Tuning a minibinder against an enolpyruvate transferase domain

The target is an enolpyruvate transferase domain-containing protein from a Chloroflexota bacterium: MRTAGVGPDVAVVRPAARLRGEPRLPGDKSISHRALMLALLAPGESRIDGAGDGADVRSTAGIVEALGGSVERSAGSNGTVDYRVASPGADGLHQPTEALDCGNSGTSLRLFAGLLAGLPMTATLDGDESLRRRPVARIIEPLRSMGAVLRARQDDSLPPVTVTGRRPLHAVDLAPAVPSAQVKSAIEP

The starting design is a 66-residue minibinder: MKKKYYAMVWEEDGRYYVLVLVSDPKKESEIKYYSAFPDDEEAKEYVKEVEKKAKEKGYLFVLIIN

Predicted complex (target, then binder):
Amino acid sequence: MRTAGVGPDVAVVRPAARLRGEPRLPGDKSISHRALMLALLAPGESRIDGAGDGADVRSTAGIVEALGGSVERSAGSNGTVDYRVASPGADGLHQPTEALDCGNSGTSLRLFAGLLAGLPMTATLDGDESLRRRPVARIIEPLRSMGAVLRARQDDSLPPVTVTGRRPLHAVDLAPAVPSAQVKSAIEP
Amino acid sequence: MKKKYYAMVWEEDGRYYVLVLVSDPKKESEIKYYSAFPDDEEAKEYVKEVEKKAKEKGYLFVLIIN
């Protein structure tokens, strides 16, 4: 009865049933990280309802604040968290004065290394003891090939990672987090 | 200022995700869509449809892949 136990696949793939208006996220940490990152890139206020409440997502929210966002968090339904983010947008992000704290979150480090590679600023991504032991060469190499300047501890092998990006994101060129970057524009007046 | 569509695409555990935020300078920005697809080609087609919609409205479109 192997096929009978595979019901979850049907519920996940619903492209036409995508959320509309002011949708609640499903509490998924992967989506939550990225929603916060998008909110940072968008100037003005953004609402994110239904985010996951893990320590890794909270680290990402802290990085959003360190880069110039204002983050308000409140309890959501069913154990989720609702965020309100006010951001200057990608063109107005602040040059941080201290290392950005990823905590134990490899996801936060990876996503923000990619973001920083596309910004004309220098910032350091650091974390706790567990994160500092995790190799980052596979993060650094692709970003360097895209033109970012990166350095890391122990001959570019371990966090903390310092990233200097090479171009602004305003022109719709946004370097994503690892492993690849593709930026498109649907610009027309 | 014009509205801007920010789309982010990523792969996780064999599935391809798209998340779209619509930035509005006159009001609160919001997550408009998220979808998951079984393969890269379907996700790319979805992104093209979102880009087309933004273009038809004269909005800017930013694509992020990670």

The site centers on a target helix carrying Ser30, Ile31, Arg34, Ala35, Met37, Leu38 and Leu41, flanked by a loop around Pro23 and a strand containing Glu45 to Arg47. The binder lays its sheet over the helix and pairs Ser29, in its third strand, with the target's strand. All structures and binding changes here come from computer prediction, not lab work. Each round makes a few swaps in the template, meaning the best design so far, and is compared with it.

Round 1. With M8Q, W10D and I31F, predicted affinity falls sharply. In the template, binder Met8 rests against target Arg34, Met37 and Leu38, while Trp10 covers target Ile31 and Arg34 and hydrogen-bonds to Ser30. Binder Ile31 meets target Pro23 and Ala35. The variant cannot be placed reliably, so its contacts are unknown. Polar side chains probably cover the helix poorly, and phenylalanine may be too bulky at 31. The template stays.

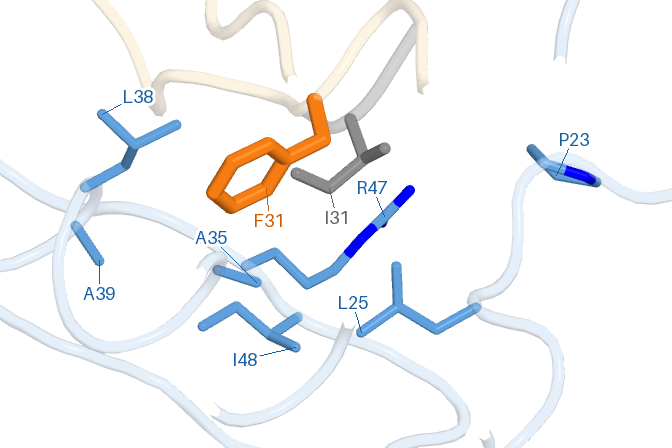
I31F near target Pro23, Ala35 and Leu38, with the old side chain gray, the new one orange and target residues blue. In every panel, a dashed line is a polar contact in that particular model; only those that persist from model to model count as bonds in the text.

Round 2. L63F and N66D rank about level with the template. In the fourth strand, position 63 moves its backbone hydrogen bond from target Lys184 to Gln182, and the new ring reaches Leu174. At the C-terminus, Asp66 replaces a hydrogen bond to target Arg34 with salt bridges to Arg34 and Arg110. That looks like good charge matching, but binder Leu60 also leaves target Ile187, so gains and losses may cancel. Neither swap is kept.

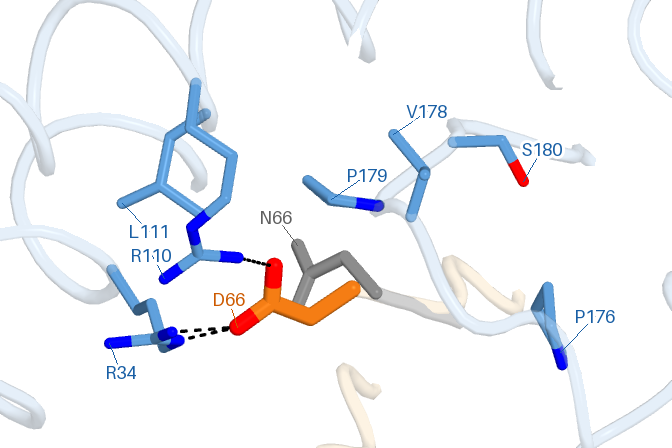
N66D with target Arg34, Arg110 and Pro179.

Round 3. E30D, Y33I and N66D give a poorer predicted binder. Asp66 again pairs with both target arginines, but the binder docks differently. In the third strand, Asp30 hydrogen-bonds to target Ser46, whereas Glu30 sat near the like charge of Glu22. Position 33 moves from target Arg18 and Arg20 to Leu19 and Gly21. These contacts don't explain the decline, and the template stands.

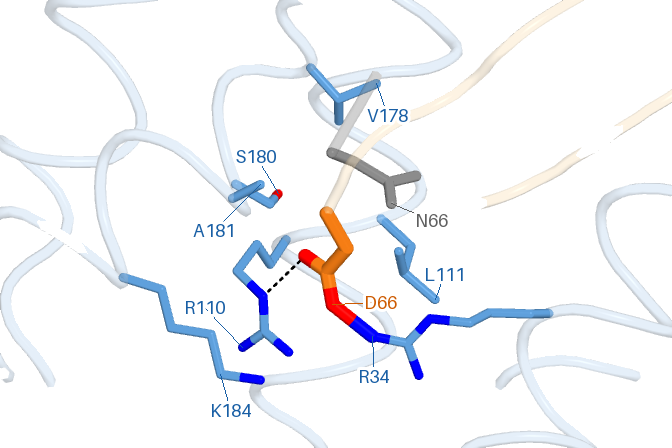
N66D with target Arg34, Arg110 and Leu111.

Round 4. The design with E28L and N66D is predicted to bind better. Glu28, in the loop before the third strand, forms salt bridges with target Arg47 and Arg84 but also sits near the negative Glu45. Leucine lies against all three and Ser46, plausibly removing repulsion while covering their nonpolar stems. Asp66 makes its arginine salt bridges, and binder Leu60 and Leu63 lose contacts as the complex adjusts. Asp66 has not sufficed in other combinations, which hints at Leu28 without isolating it. Both swaps enter the template.

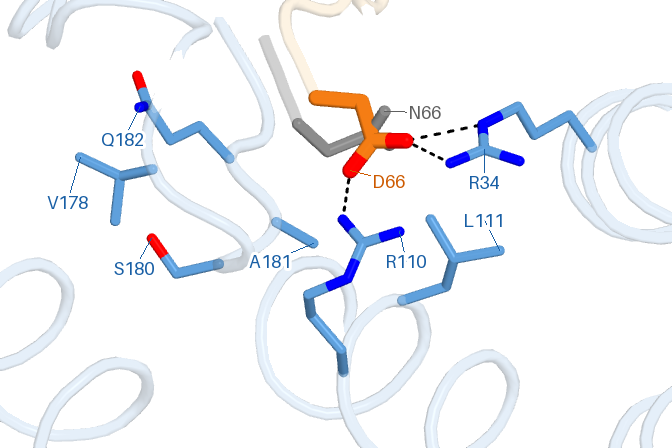
N66D among target Arg34, Arg110 and Ser180.

Round 5. Predicted affinity rises with K2E, K4Y and L60I. None of the old side chains holds a steady contact, and Glu2 makes none either. Tyr4, in the first strand, now rests on target Pro43, a favorable kind of ring-to-ring pairing, while Ile60 grazes Ala186 and Ile187. Binder Tyr6 also regains a hydrogen bond to the backbone of target Leu41. Any of this could contribute, and all three swaps carry forward.

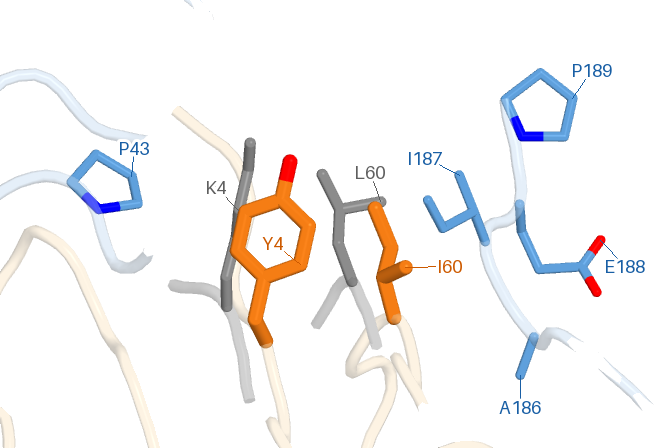
L60I and K4Y with target Pro43, Ala186 and Ile187.

Round 6. L19K and A36L rank far worse. Binder Leu19, in the second strand, sits in the middle of the interface against target Ile31, Arg34, Ala35 and Leu38, whereas Ala36 only brushes target Ala17. No dependable complex emerges for the variant. The likely problem is a positive charge forced into a greasy patch beside an arginine, though Leu36 could add to it. Both are dropped.

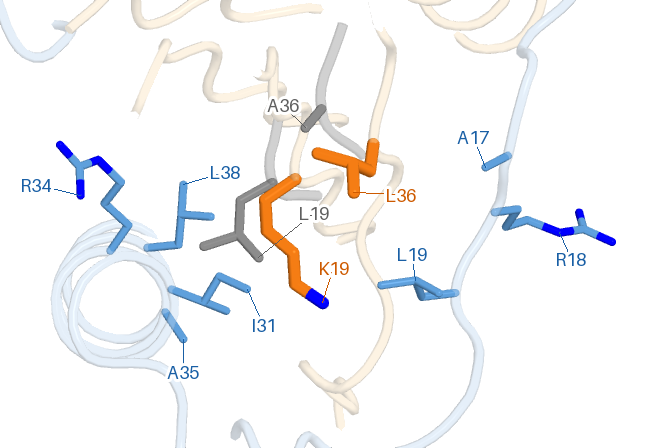
L19K and A36L with target Ala17, Ile31, Arg34, Ala35 and Leu38.

Round 7. E30Y plus Y46R makes a better predicted binder. Glu30, by now salt-bridged to target Arg47, gives way to a tyrosine that leans on Glu22. In the binder's helix, Tyr46 touches target Arg18, but Arg46 has no lasting partner. A neutral ring may suit a spot between opposite charges, although the accompanying shift in docking could matter too. This becomes the template.

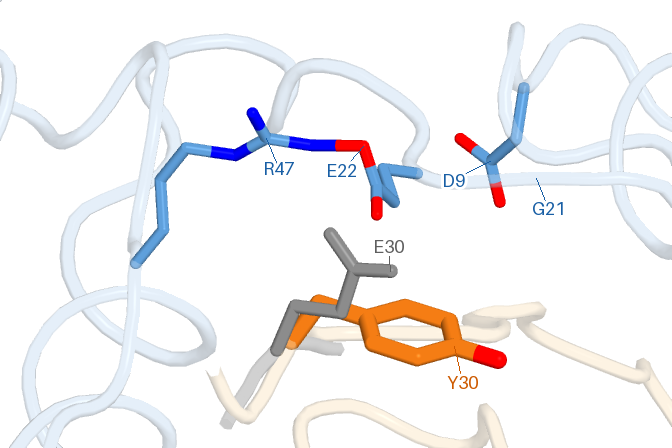
E30Y with target Gly21, Glu22 and Arg47.

Round 8. Y30H, Y33R and I65L are predicted to bind much worse. His30 lies against target Arg47 instead of Glu22. Position 33 trades a glancing contact with target Pro23 for equally faint ones with Ala11 and Val12, and Leu65 just reaches Ile187. Perhaps more telling, binder Leu19 loses target Ile31 and binder Leu21 loses Ala39, suggesting that the sheet sits less snugly on the helix. The template is unchanged.

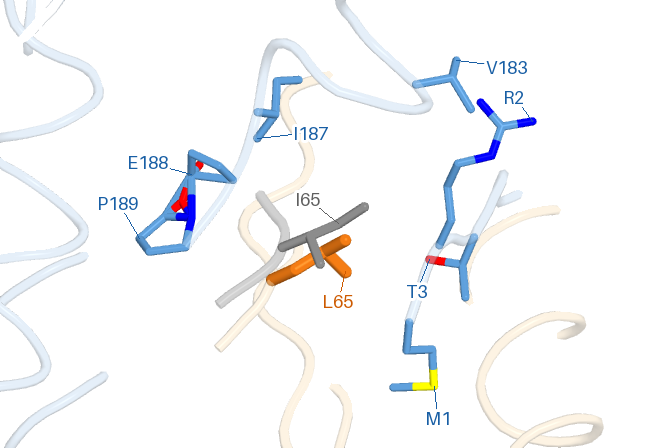
I65L near target Val183, Ile187 and Pro189.

Round 9. Y4K and F61L leave predicted affinity essentially unchanged. Neither Tyr4 nor Phe61 has a steady partner in this template. Lys4 finds none, and Leu61 only skims target Val183. So the tyrosine from round 5 seems dispensable here, but these swaps are not adopted.

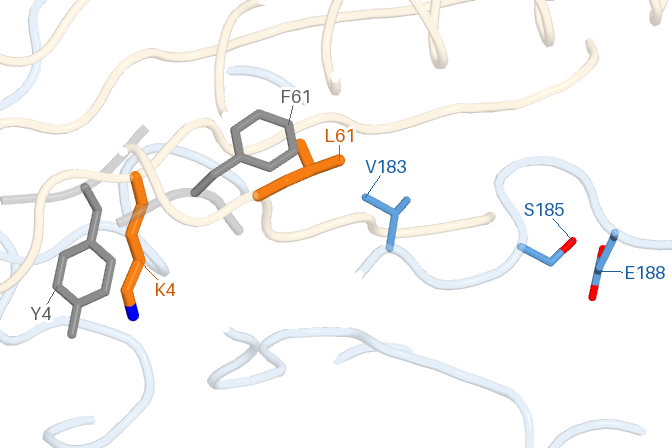
F61L and Y4K with target Val183, Ser185 and Glu188.

Round 10. After W10Y and I31Q, predicted affinity falls steeply. Tyr10 still covers target Ile31 and Arg34 but lacks tryptophan's hydrogen bond to Ser30. Binder Ile31 sits firmly against target Ala35, while glutamine makes only weak contacts with it and with Glu22, Pro23 and Arg47. Either the lost bond or an amide in a nonpolar spot could be responsible. The template keeps both original residues.

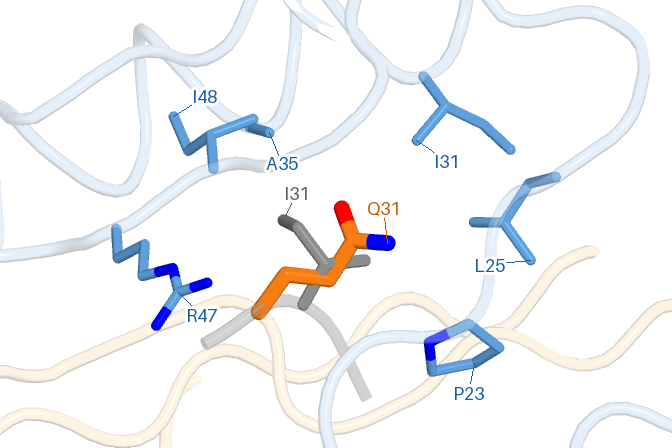
I31Q with target Pro23, Ala35 and Arg47.

Round 11. Y34W with I64L ranks about the same. Binder Tyr34 lies against target Pro23, Leu25, Pro26 and Ile31. Tryptophan keeps all but Pro23, spreads to Leu19, Arg20 and Gly21, and hydrogen-bonds to the backbones of Gly21 and Arg24. Leu64 meets target Leu41 more fully than isoleucine does. The richer contacts bring no predicted gain, so the template stays.

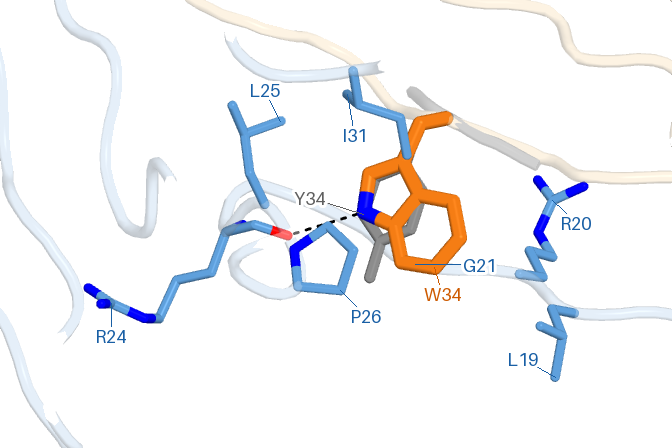
Y34W with target Gly21, Arg24, Leu25 and Pro26, the old binder overlaid on the new pose.

Round 12. Y4F, L19K and Y34F produce a far poorer predicted binder, with no trustworthy docking. The two tyrosine swaps only remove hydroxyls, one from a residue without steady contacts and one from the ring against target Leu25 and Pro26. Lysine again displaces the central binder Leu19, making it the main suspect here and in round 6, though it is never tested alone. Nothing carries forward.

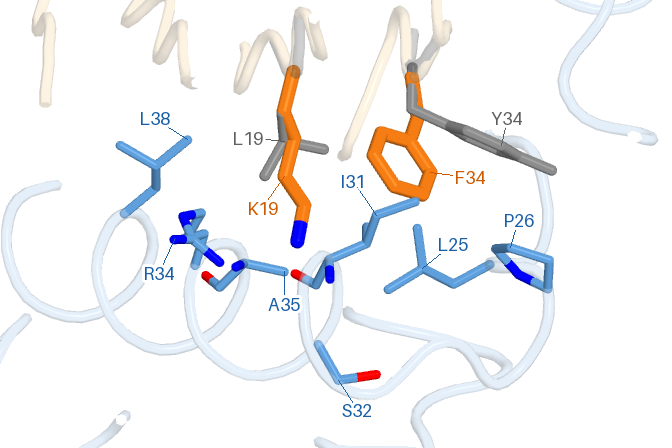
Y34F and L19K with target Pro26, Ile31, Arg34 and Leu38, the variant overlaid on the earlier design's pose.

Round 13. Y6D and E12Y rank much worse. Binder Tyr6 spans target Leu38, Leu41 and Ala42, whereas the short, charged aspartate hardly reaches Leu38. Tyr12 gives up Glu12's hydrogen bond to target Ser30 and gains nothing steady. The first strand thus loses contacts at both ends, which probably accounts for the drop. Both swaps are discarded.

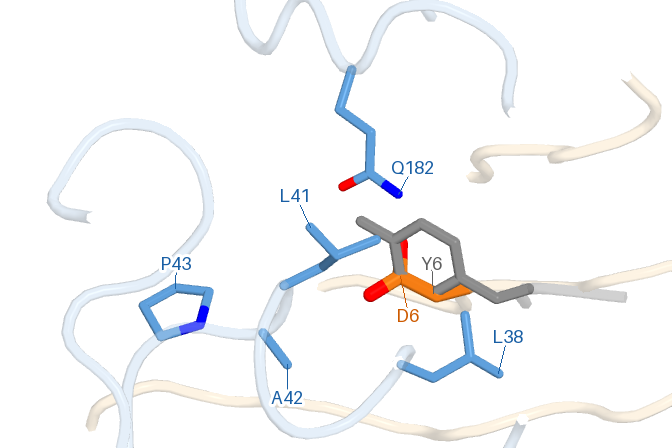
Y6D with target Leu38, Leu41 and Ala42.

Round 14. With Y6F and Y33G, the design is predicted to bind better. Phe6 covers the same target Leu38, Leu41 and Ala42 as tyrosine, so the ring appears to matter more than the hydroxyl. Gly33, like Tyr33, merely grazes target Pro23. The binder resettles and Tyr4 returns to target Pro43, but the contacts offer no clear cause for the gain. Both swaps join the template.

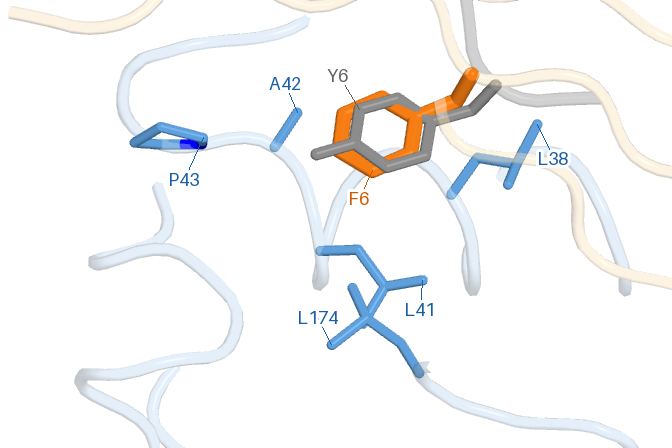
Y6F with target Leu38, Leu41, Ala42 and Pro43.

Round 15. E11V and D13E make no real difference to the ranking. These positions, in the first strand and the following loop, have no steady target contact before or after. Binder Lys44 picks up target Gln182 without evident benefit, and the template holds.

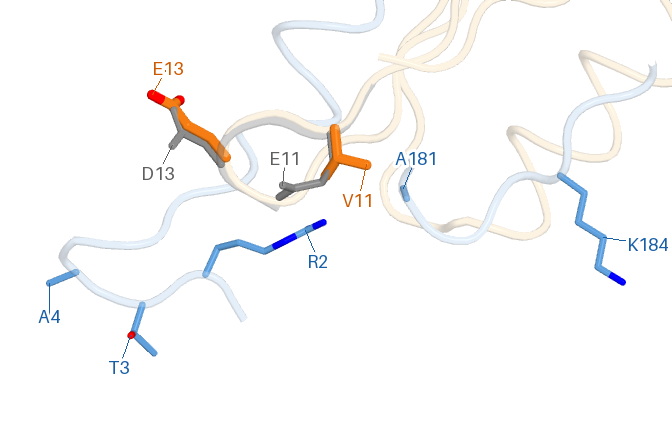
E11V and D13E with target Arg2, Thr3 and Lys184.

Round 16. Predicted affinity falls with E12L and Y30K. Leucine cannot make Glu12's hydrogen bond and only brushes target Ser30. Lys30 gives up tyrosine's contacts with target Gly21 and Glu22 and puts a positive charge near Arg47. Both changes are plausible costs, and neither is kept.

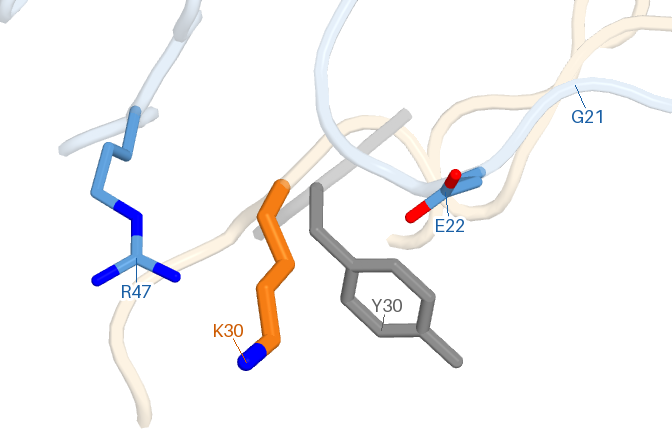
Y30K with target Gly21, Glu22 and Arg47.

Round 17. D13L and F37H are predicted to bind about as well as the template. Neither the loop position 13 nor the third-strand position 37 engages the target steadily with either side chain, which fits the flat result. The template stays.

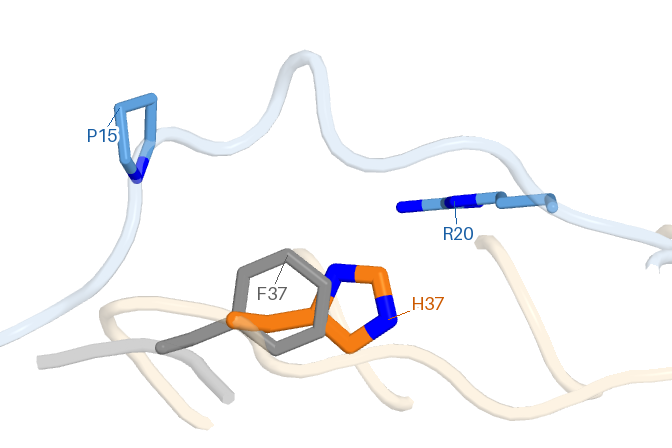
F37H with target Pro15 and Arg20.

The best design overall comes from round 14. It carries K2E, K4Y, Y6F, E28L, E30Y, Y33G, Y46R, L60I and N66D, ranks far better than the start, and has a confidently predicted interface: MEKYYFAMVWEEDGRYYVLVLVSDPKKLSYIKGYSAFPDDEEAKERVKEVEKKAKEKGYIFVLIID

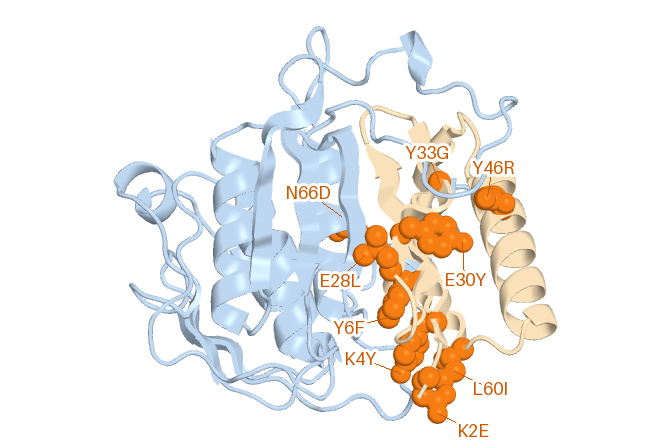
The final complex, with the target pale blue, the binder pale orange and side chains that differ from the start as orange spheres.

So what does this target want? Since every round combines swaps, single-position preferences are inferences. The predictions favor nonpolar cover for the target helix: an aromatic ring at binder position 6, then Met8, Trp10, Leu19, Leu21 and Ile31, with an aromatic at 34 against target Leu25 and Pro26. They favor keeping the hydrogen bonds from Trp10 and Glu12 to target Ser30, and the best design retains Ser29's backbone pairing with target Glu45 and Arg47.

At the rim, the favored combination is a neutral Leu28 along the target strand, Tyr30 against target Gly21 and Glu22, and an acidic residue 66 facing target Arg34 and Arg110. Positions 11, 13, 37 and 61 look tolerant. The predictions argue against charged or polar replacements in the nonpolar center, especially lysine at 19, against losing the bonds to target Ser30, and against a positive charge at 30 beside target Arg47.